Nanobody Recognition of a TlpA Family Protein Disulfide Reductase

The target is a TlpA family protein disulfide reductase from Taibaiella.

Target sequence, numbered sequentially from 1: MKKLCFLVFVFSLLAAGSSRAQNIASYAADDLNKRTSGKDTIYIVNFWATWCIPCVKELPAFNKVQEAYKDRPVKVILVSFDFKEQYPDKLSAWVRKKQLKPEVAWFNETNPTLYIPKLAPEWEGGLPATILINNTTGERLVKAKEITFEELKTWIDKQL

Starting nanobody, numbered the same way: QVQLVESGGGLAKPGGSLRLSCVATGTRIIFYRLGWYRQAPGKDRELVAEITTLRRTNYADSVKGRFTISRDDAKNAVYLQMSDLKSEDTAVYYCNIRRPDVPPYDDDEYNYWGQGTRVTVSS

Folding the sequences together gives this model.
């Protein structure tokens, strides 16, 4: 145990601990549904994984949505289906390296017969997928394939 | 890198049974439709059975009632239980996983194939 290095290291850990605590939440389906239940906010929920090439290719579109609607009631949440072994450390590092701007969460359920009906019963469980939610109007759209910034913008603008 | 490894093939007599297994690495099968295909000598590869993420199944007419596909998402594996084997079932059997919303074409970058396991049915 390094006594003097411990004091400096403890101060650094407090700063790092705060940063780590704010990075990536672990969600079950019920947690995600609660997180996206607001009536005054348009939710854009994307299901992805670091190993999913078409998922990764579309991620810049969600950064663009985050920036384009930063002053509007639009919330992008990137929900990772990465393996448990990648969470939290490897996923957090990957998210930082790729400079993902939206909120990132890690999905902690592994049985699609249980979580698909709770999230989107019309979804067959493939990646990528995006759920577009307006709780005020009750409008909901599931895009069970790649989605572009232009498609996202068109749908969002119809809701605002 | 996604890899699929089949096992359980071999020699069987008519009326016999075999159980094929396929284990995936580099991904989780929970995101995919899973299938077994076969290719007999001189013939095109054909669908034998498939199972969706929600466990809905589809079988070729020639194997209905004799073969059963199943998936074990926790073990990252798909199985084909073959019963009442016939000489016409002689083929190389291939494990397949693919995205559920994309047609089963060879050039989809998420359409993965195993190396195959040989099944021979002869008296």
């Amino acid at each position: 145990m390094k006594k003097l290095c411990f004091l400096v290291f403890v101060f650094s850990l407090l700063a790092a601990g705060s940063s780590r605590a704010q990075n990536i939440a672990s969600y079950a389906a019920d947690d995600l549904n609660k997180r996206t239940s607001g009536k005054d906010t348009i939710y854009i929920v994307n299901f992805w994984a670091t190993w999913c090439i078409p998922c990764v290719k579309e991620l810049p579109a969600f950064n663009k949505v985050q920036e384009a609607y930063k002053d509007r009631p639009v919330k992008v949440i990137l929900v990772s289906f990465d393996f448990k072994e990648q969470y939290p450390d490897k996923l957090s590092a990957w998210v930082r390296k790729k400079q993902l701007k939206p909120e990132v969460a890690w999905f902690n359920e592994t049985n699609p017969t249980l979580y698909i009906p709770k999230l989107a019963p019309e979804w067959e469980g493939g990646l990528p997928a995006t759920i577009l939610i307006n709780n005020t109007t009750g409008e909901r759209l599931v895009k069970a394939k790649e989605i572009t910034f232009e498609e996202l913008k068109t749908w969002i603008d119809k809701q605002l | 890198q996604v890899q699929l490894v089949e096992s359980g093939g071999g020699l069987a007599k008519p009326g016999g049974s075999l159980r094929l297994s396929c284990v995936a690495t580099g991904t989780r099968i929970i995101f995919y439709r899973l299938g077994w295909y076969r290719q007999a000598p001189g013939k095109d590869r054909e669908l034998v059975a498939e199972i969706t993420t929600l466990r809905r199944t589809n079988y070729a007419d020639s194997v209905k009632g004799r073969f059963t596909i199943s998936r074990d998402d926790a073990k990252n594996a798909v199985y084909l239980q073959m019963s009442d084997l016939k000489s016409e079932d002689t083929a190389v059997y291939y494990c397949n996983i693919r995205r559920p919303d994309v047609p089963p074409y060879d050039d989809d970058e998420y359409n993965y194939w195993g190396q195959g396991t040989r099944v021979t049915v002869s008296s």

The structures, and the effects on binding read from them, are computed estimates that no experiment has yet tested.

1. The first variant carries two replacements, methionine in place of Phe31 in CDR1 and leucine in place of Arg99 in CDR3. The modelled interaction gets weaker, so the starting design remains the reference. There, Phe31 lies against the target's Trp51, Phe81 and Leu127, while Arg99 forms a salt bridge with the target's Glu146. The variant's own placement is too uncertain to show new contacts. Leucine has no charge to offer Glu146, which probably contributes, but the pair cannot be separated here.

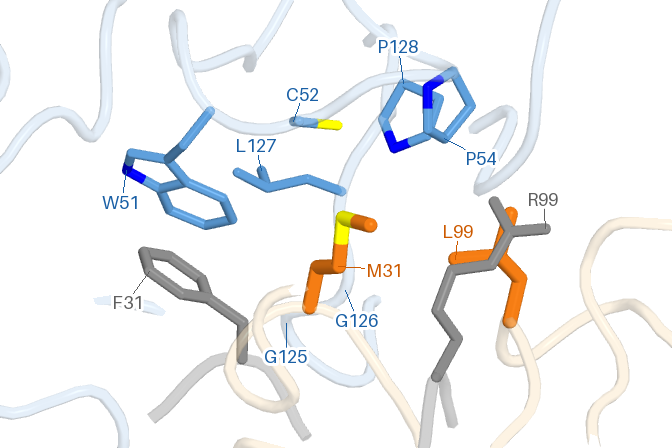
Close-up of methionine in place of Phe31 and leucine in place of Arg99, with the old side chains gray, the new ones orange and target residues including Trp51 and Leu127 blue. The close-ups each come from a single predicted structure, whose polar contacts are dashed; a bond that most other predictions lack is treated as absent in the text.

2. The next variant puts leucine in place of Ile30, in CDR1. It comes out behind the reference in the prediction and is not kept. Ile30 rests against the target's Pro112, and the model gives no dependable position for its successor. Leucine is equally greasy and equal in size, so the likelier cause is its different branching, which may suit the proline surface less well.

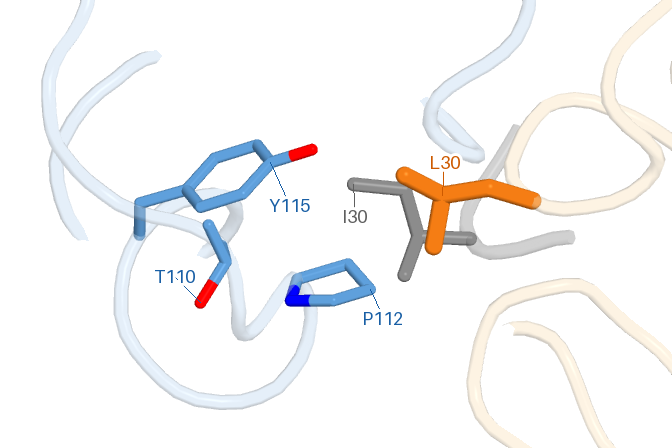
Close-up of leucine in place of Ile30, near target residues Thr110, Pro112 and Tyr115.

3. Here glutamate stands in place of Pro100, in CDR3. The predicted interaction weakens, and the reference is unchanged. Pro100 sits against the target's Glu124 and Gly126; with glutamate, the complex is no longer modelled reliably enough to read a replacement contact. A plausible reason is the loss of proline's compact, rigid ring, which no other residue reproduces.

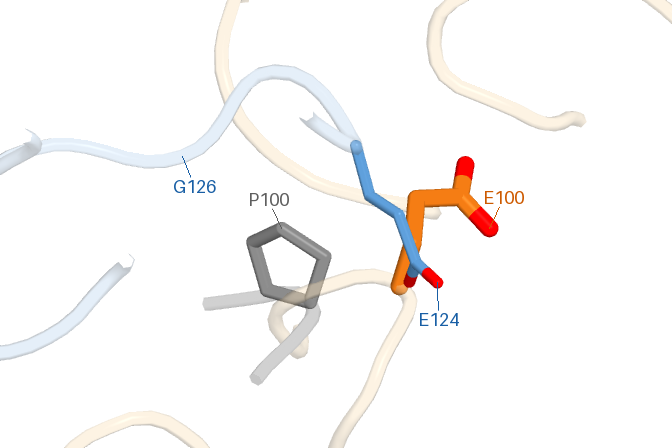
Close-up of glutamate in place of Pro100, near target residues Glu124 and Gly126.

4. This variant combines phenylalanine in place of Tyr32, in CDR1, with glutamate in place of Pro100. It too falls behind the reference in the prediction, and neither replacement is carried forward. Tyr32 has only a marginal contact with the target's Trp51, whereas Pro100 touches Glu124 and Gly126. Since glutamate at position 100 also does worse alone, the loss of proline may account for much of this result. The effect of removing the tyrosine hydroxyl remains unknown.

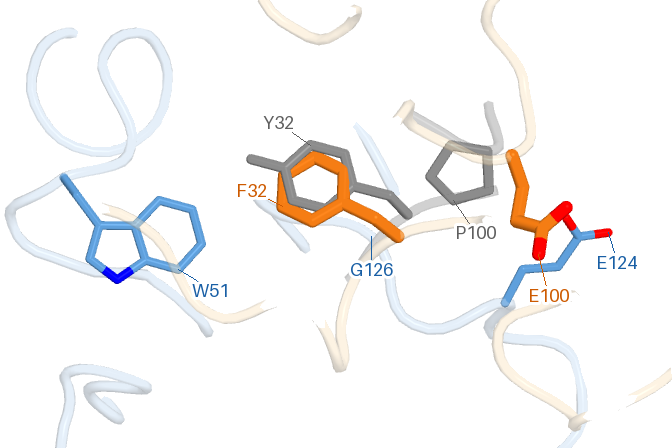
Close-up of phenylalanine in place of Tyr32 and glutamate in place of Pro100, near target residues Trp51, Glu124 and Gly126.

5. Phenylalanine now takes the place of Ile30. The modelled interaction gets weaker, and isoleucine stays. The contact at stake is the one with the target's Pro112, and no trustworthy new contact appears in its stead. Phenylalanine keeps the hydrophobic character but is bulkier and flat, so the site seems to respond to shape and size as well as to greasiness.

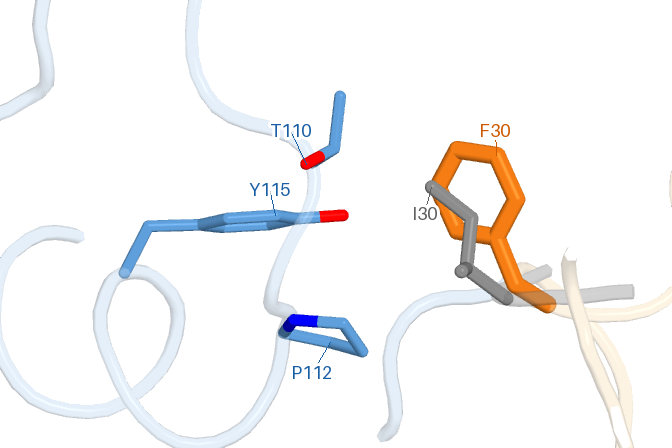
Close-up of phenylalanine in place of Ile30, near target residues Thr110, Pro112 and Tyr115.

6. Arginine is tried in place of Pro100. The variant comes out behind in the prediction, leaving the reference as it was. On charge alone, arginine might be expected to suit the neighbouring Glu124 of the target. The model nevertheless finds no settled arrangement for it. This fits the idea that proline's small, stiff shape matters more here than an added charge.

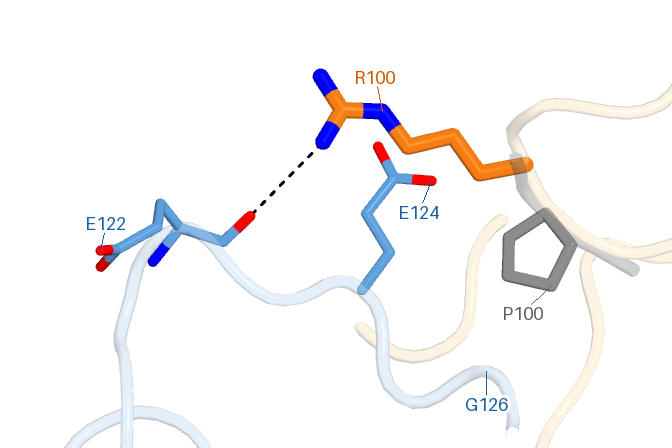
Close-up of arginine in place of Pro100, near target residues Glu122, Glu124 and Gly126.

7. In CDR2, serine goes in place of Thr52. This variant comes out ahead in the prediction and becomes the new reference, so Ser52 is carried forward. Thr52 has only a slight contact with the target's Glu124, and Ser52 has no lasting contact with the target at all. Serine keeps the hydroxyl and drops a methyl group, but the contacts do not explain the gain.

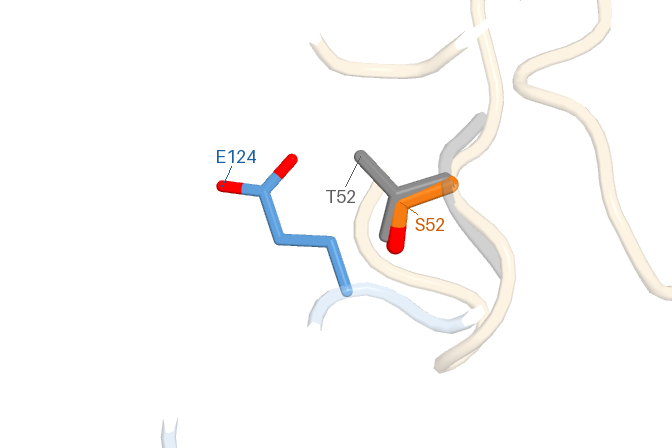
Close-up of serine in place of Thr52, near target residue Glu124.

8. The replacement here is valine in place of Arg28, in CDR1. The modelled interaction gets much weaker, and Arg28 is retained. In the reference, the arginine side chain lies along the target's Phe83; the variant's pose is too doubtful to show what valine does. Valine is much shorter and uncharged, so it probably cannot cover the same aromatic surface.

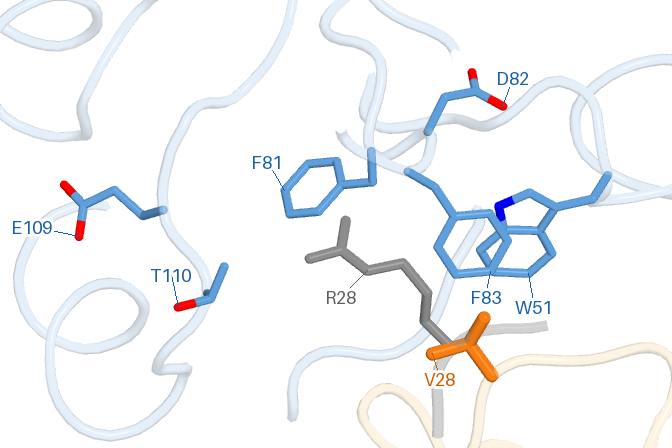
Close-up of valine in place of Arg28, near target residues including Trp51, Phe81 and Phe83.

9. Threonine is placed where Pro100 stands. The prediction puts this variant far behind the reference, which does not change. Threonine is small, so bulk is an unlikely culprit. It does lack proline's ring, and the contacts with the target's Glu124 and Gly126 can no longer be traced with any assurance. The loss of that rigidity is a reasonable inference.

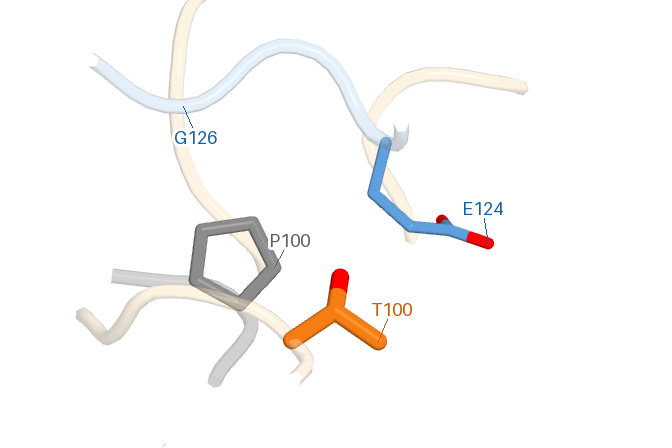
Close-up of threonine in place of Pro100, near target residues Glu124 and Gly126.

10. Two replacements come together: valine in place of Ile30 and tryptophan in place of Arg99. The variant is predicted to bind far less well, and neither is kept. Ile30 has been touching the target's Pro112, and Arg99 pairing with the oppositely charged Glu146. Tryptophan cannot form that salt bridge, and valine is smaller than isoleucine. Either change could be harmful, but this variant cannot apportion the loss.

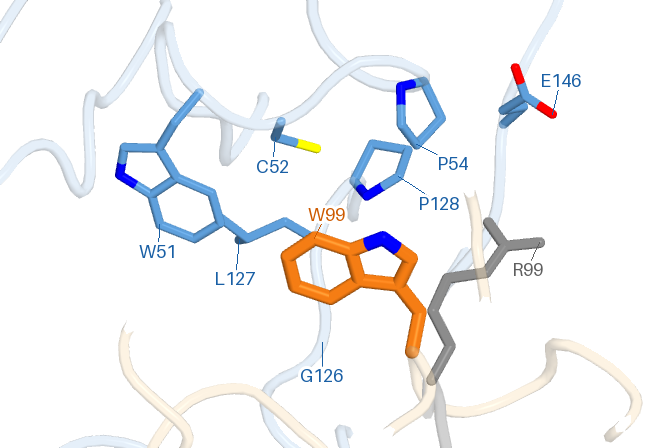
Close-up of the Arg99 site with tryptophan in its place, near target residues including Trp51, Leu127 and Glu146, from the variant that also has valine in place of Ile30.

11. This variant has alanine in place of Val102 and aspartate in place of Tyr105, both in CDR3. The modelled interaction gets stronger, and both replacements enter the new reference. Neither position has a lasting contact with the target before or after. Elsewhere, the binder's Arg28 gains contact with the target's Trp51, while the binder's Arg33 loses its salt bridge with Glu124. These mixed shifts do not clearly explain the gain, nor show which replacement matters.

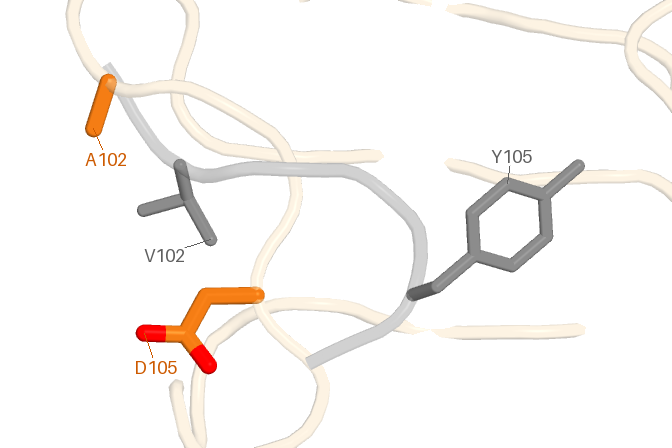
Close-up of alanine in place of Val102 and aspartate in place of Tyr105, with the old binder laid onto the new pose and no target residue close enough to be drawn.

12. Tyrosine is tested in place of Asp101, in CDR3. The variant comes out far behind in the prediction, and aspartate stays. In the reference, the Asp101 side chain hydrogen-bonds to the backbone of the target's Glu124 and Gly126 and also touches Glu124 and Ala144. No reliable pose emerges with tyrosine. Its larger, uncharged side chain is probably a poor substitute for a compact acid that bonds to backbone, even beside an acidic residue.

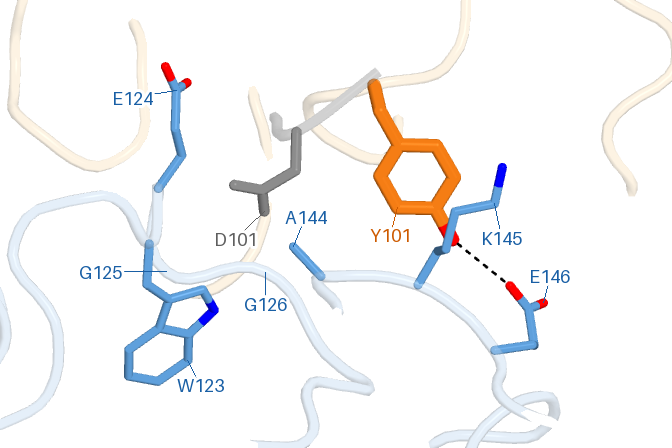
Close-up of tyrosine in place of Asp101, near target residues including Glu124, Gly126 and Ala144.

13. Phenylalanine takes the place of Pro100. The modelled interaction gets much weaker, and the reference stands. Proline's contacts with the target's Glu124 and Gly126 are not convincingly replaced. Phenylalanine adds a large aromatic surface, but it lacks the tight ring that holds proline's backbone stiff, which again offers a likely explanation.

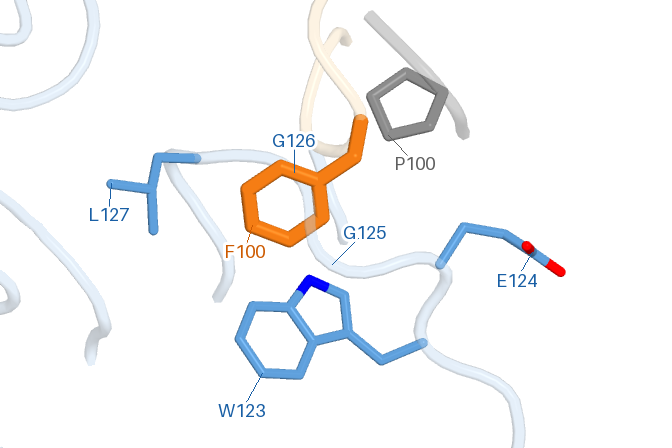
Close-up of phenylalanine in place of Pro100, with the variant laid onto the earlier design's pose near target residues including Glu124, Gly126 and Leu127.

14. Valine is the next residue in place of Pro100. By the prediction it falls far short of the reference, and proline is retained. Valine is close to proline in size and is also nonpolar, yet its contacts cannot be established with any certainty. That similarity makes the missing ring, rather than lost greasiness, the more probable reason.

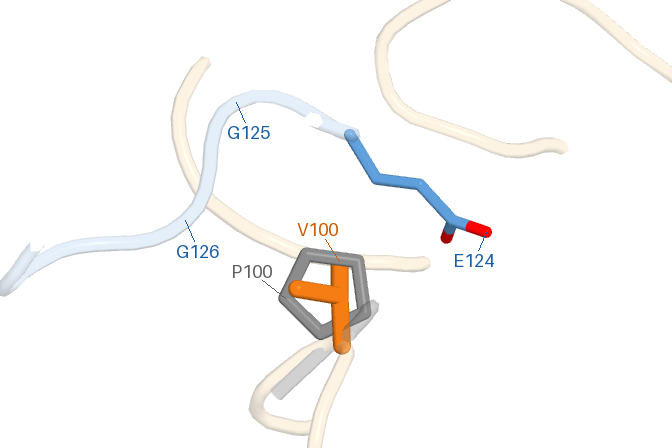
Close-up of valine in place of Pro100, near target residues Glu124, Gly125 and Gly126.

15. Serine stands in place of Arg99. The predicted interaction weakens greatly, so Arg99 remains. Its salt bridge with the target's Glu146 is the contact at risk, and the variant's pose gives no firm view of any alternative. Serine is short and uncharged, so it cannot make this pairing. As the only replacement here, it links the loss directly to position 99.

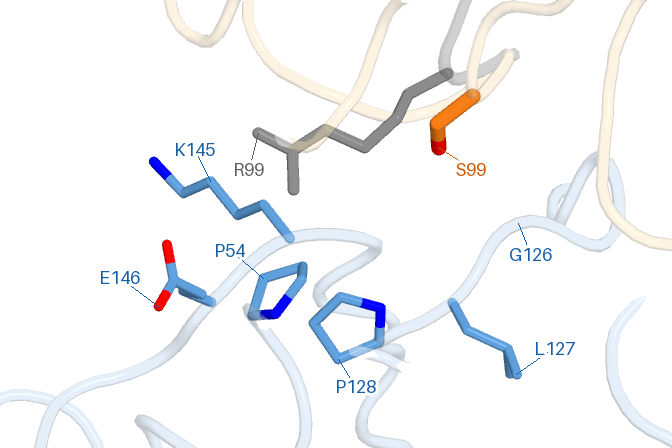
Close-up of serine in place of Arg99, near target residues including Leu127, Lys145 and Glu146.

16. In CDR2, valine is placed where Thr53 was. The variant comes out ahead in the prediction and becomes the reference, with Val53 carried forward. The threonine side chain hydrogen-bonds to the backbone of the target's Glu124. Valine gives up that bond and instead lies against Pro112 and Gly125. Its nonpolar side chain probably suits the proline surface well enough to outweigh the lost bond.

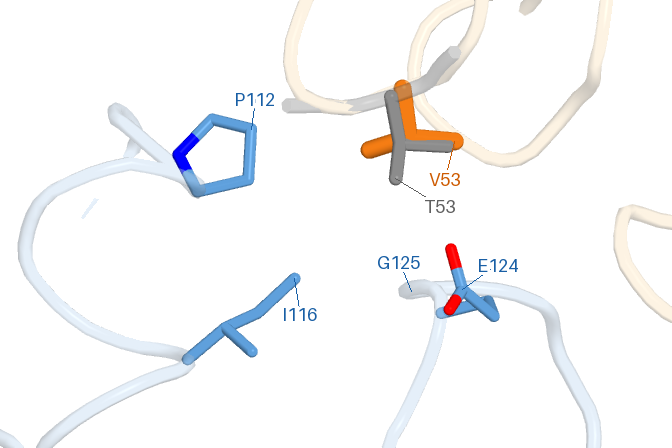
Close-up of valine in place of Thr53, near target residues Pro112, Ile116, Glu124 and Gly125.

17. Phenylalanine is introduced in place of Tyr110, in CDR3. The modelled interaction gets weaker, and tyrosine stays in the reference. Tyr110 touches the target's Ile53 and Pro54 and hydrogen-bonds to Lys57. Phenylalanine keeps only the contact with Pro54. The two residues differ by a single hydroxyl, so the lost hydrogen bond is a likely reason.

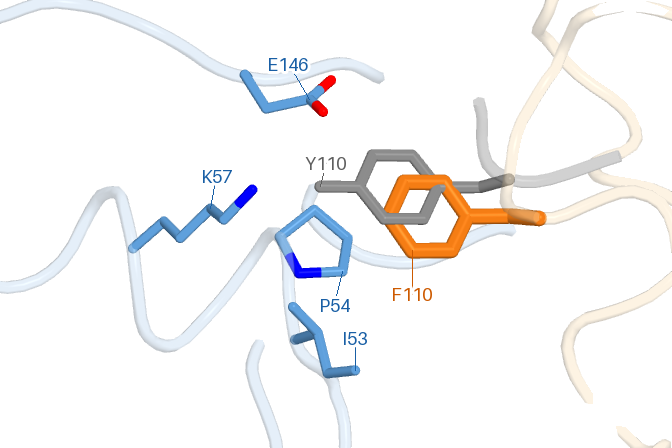
Close-up of phenylalanine in place of Tyr110, near target residues Ile53, Pro54, Lys57 and Glu146.

18. Valine goes in place of Phe31, in CDR1. The modelled interaction gets much stronger, and Val31 is adopted. It still touches the target's Trp51, Phe81 and Leu127, as phenylalanine did. Nearby, the binder's Arg28 side chain gains a hydrogen bond to the backbone of Phe81, and the binder's Ile30 gains contact with Thr110. The smaller side chain may let these neighbours settle closer while still meeting the greasy surface.

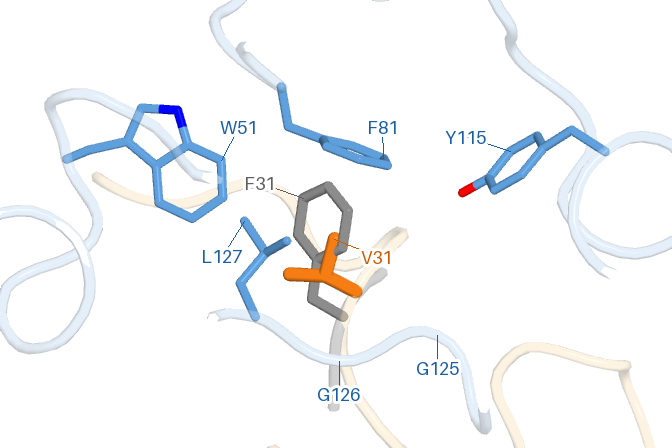
Close-up of valine in place of Phe31, near target residues including Trp51, Phe81 and Leu127.

The last variant is the overall best, and is predicted to bind far better than the starting design. It carries Ser52, Ala102, Asp105, Val53 and Val31.

Final nanobody: QVQLVESGGGLAKPGGSLRLSCVATGTRIIVYRLGWYRQAPGKDRELVAEISVLRRTNYADSVKGRFTISRDDAKNAVYLQMSDLKSEDTAVYYCNIRRPDAPPDDDDEYNYWGQGTRVTVSS

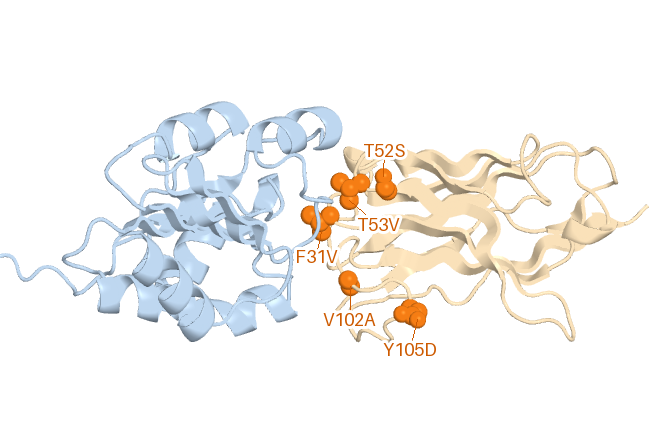
The whole final complex, with the target pale blue, the binder pale orange and the side chains that differ from the start shown as orange spheres.

What the predictions favor is a binder that joins a nonpolar centre to well-placed charges. In CDR1, they favor valine at position 31, against the target's Trp51, Phe81 and Leu127, and isoleucine at 30, against Thr110 and Pro112. Leucine and phenylalanine both do worse at 30; valine there is tested only alongside a change at Arg99. Position 28 calls for arginine, which reaches Trp51 and Phe83 and bonds to the backbone of Phe81.

In CDR2, a nonpolar valine at 53 suits Pro112 and Gly125. Leu54 also meets Pro112, with Thr113 and Ile116, while Arg55 hydrogen-bonds to Asn111 and Arg56 pairs with Glu124. These last three positions are untested.

In CDR3, Arg99 should keep its positive charge for Glu146, and Pro100 should stay proline: acidic, basic, polar, aromatic and aliphatic replacements all lose ground. Asp101 is best left a compact acid, and Tyr110 should keep its hydroxyl. Glu109, also untested, pairs with Lys57.

The changes to avoid are those that strip charge from Arg28 or Arg99, or trade Pro100 for extra bulk or charge. The gains from Ser52 and from the joint change at 102 and 105 are worth keeping, but the contacts do not explain them, so they offer no general rule.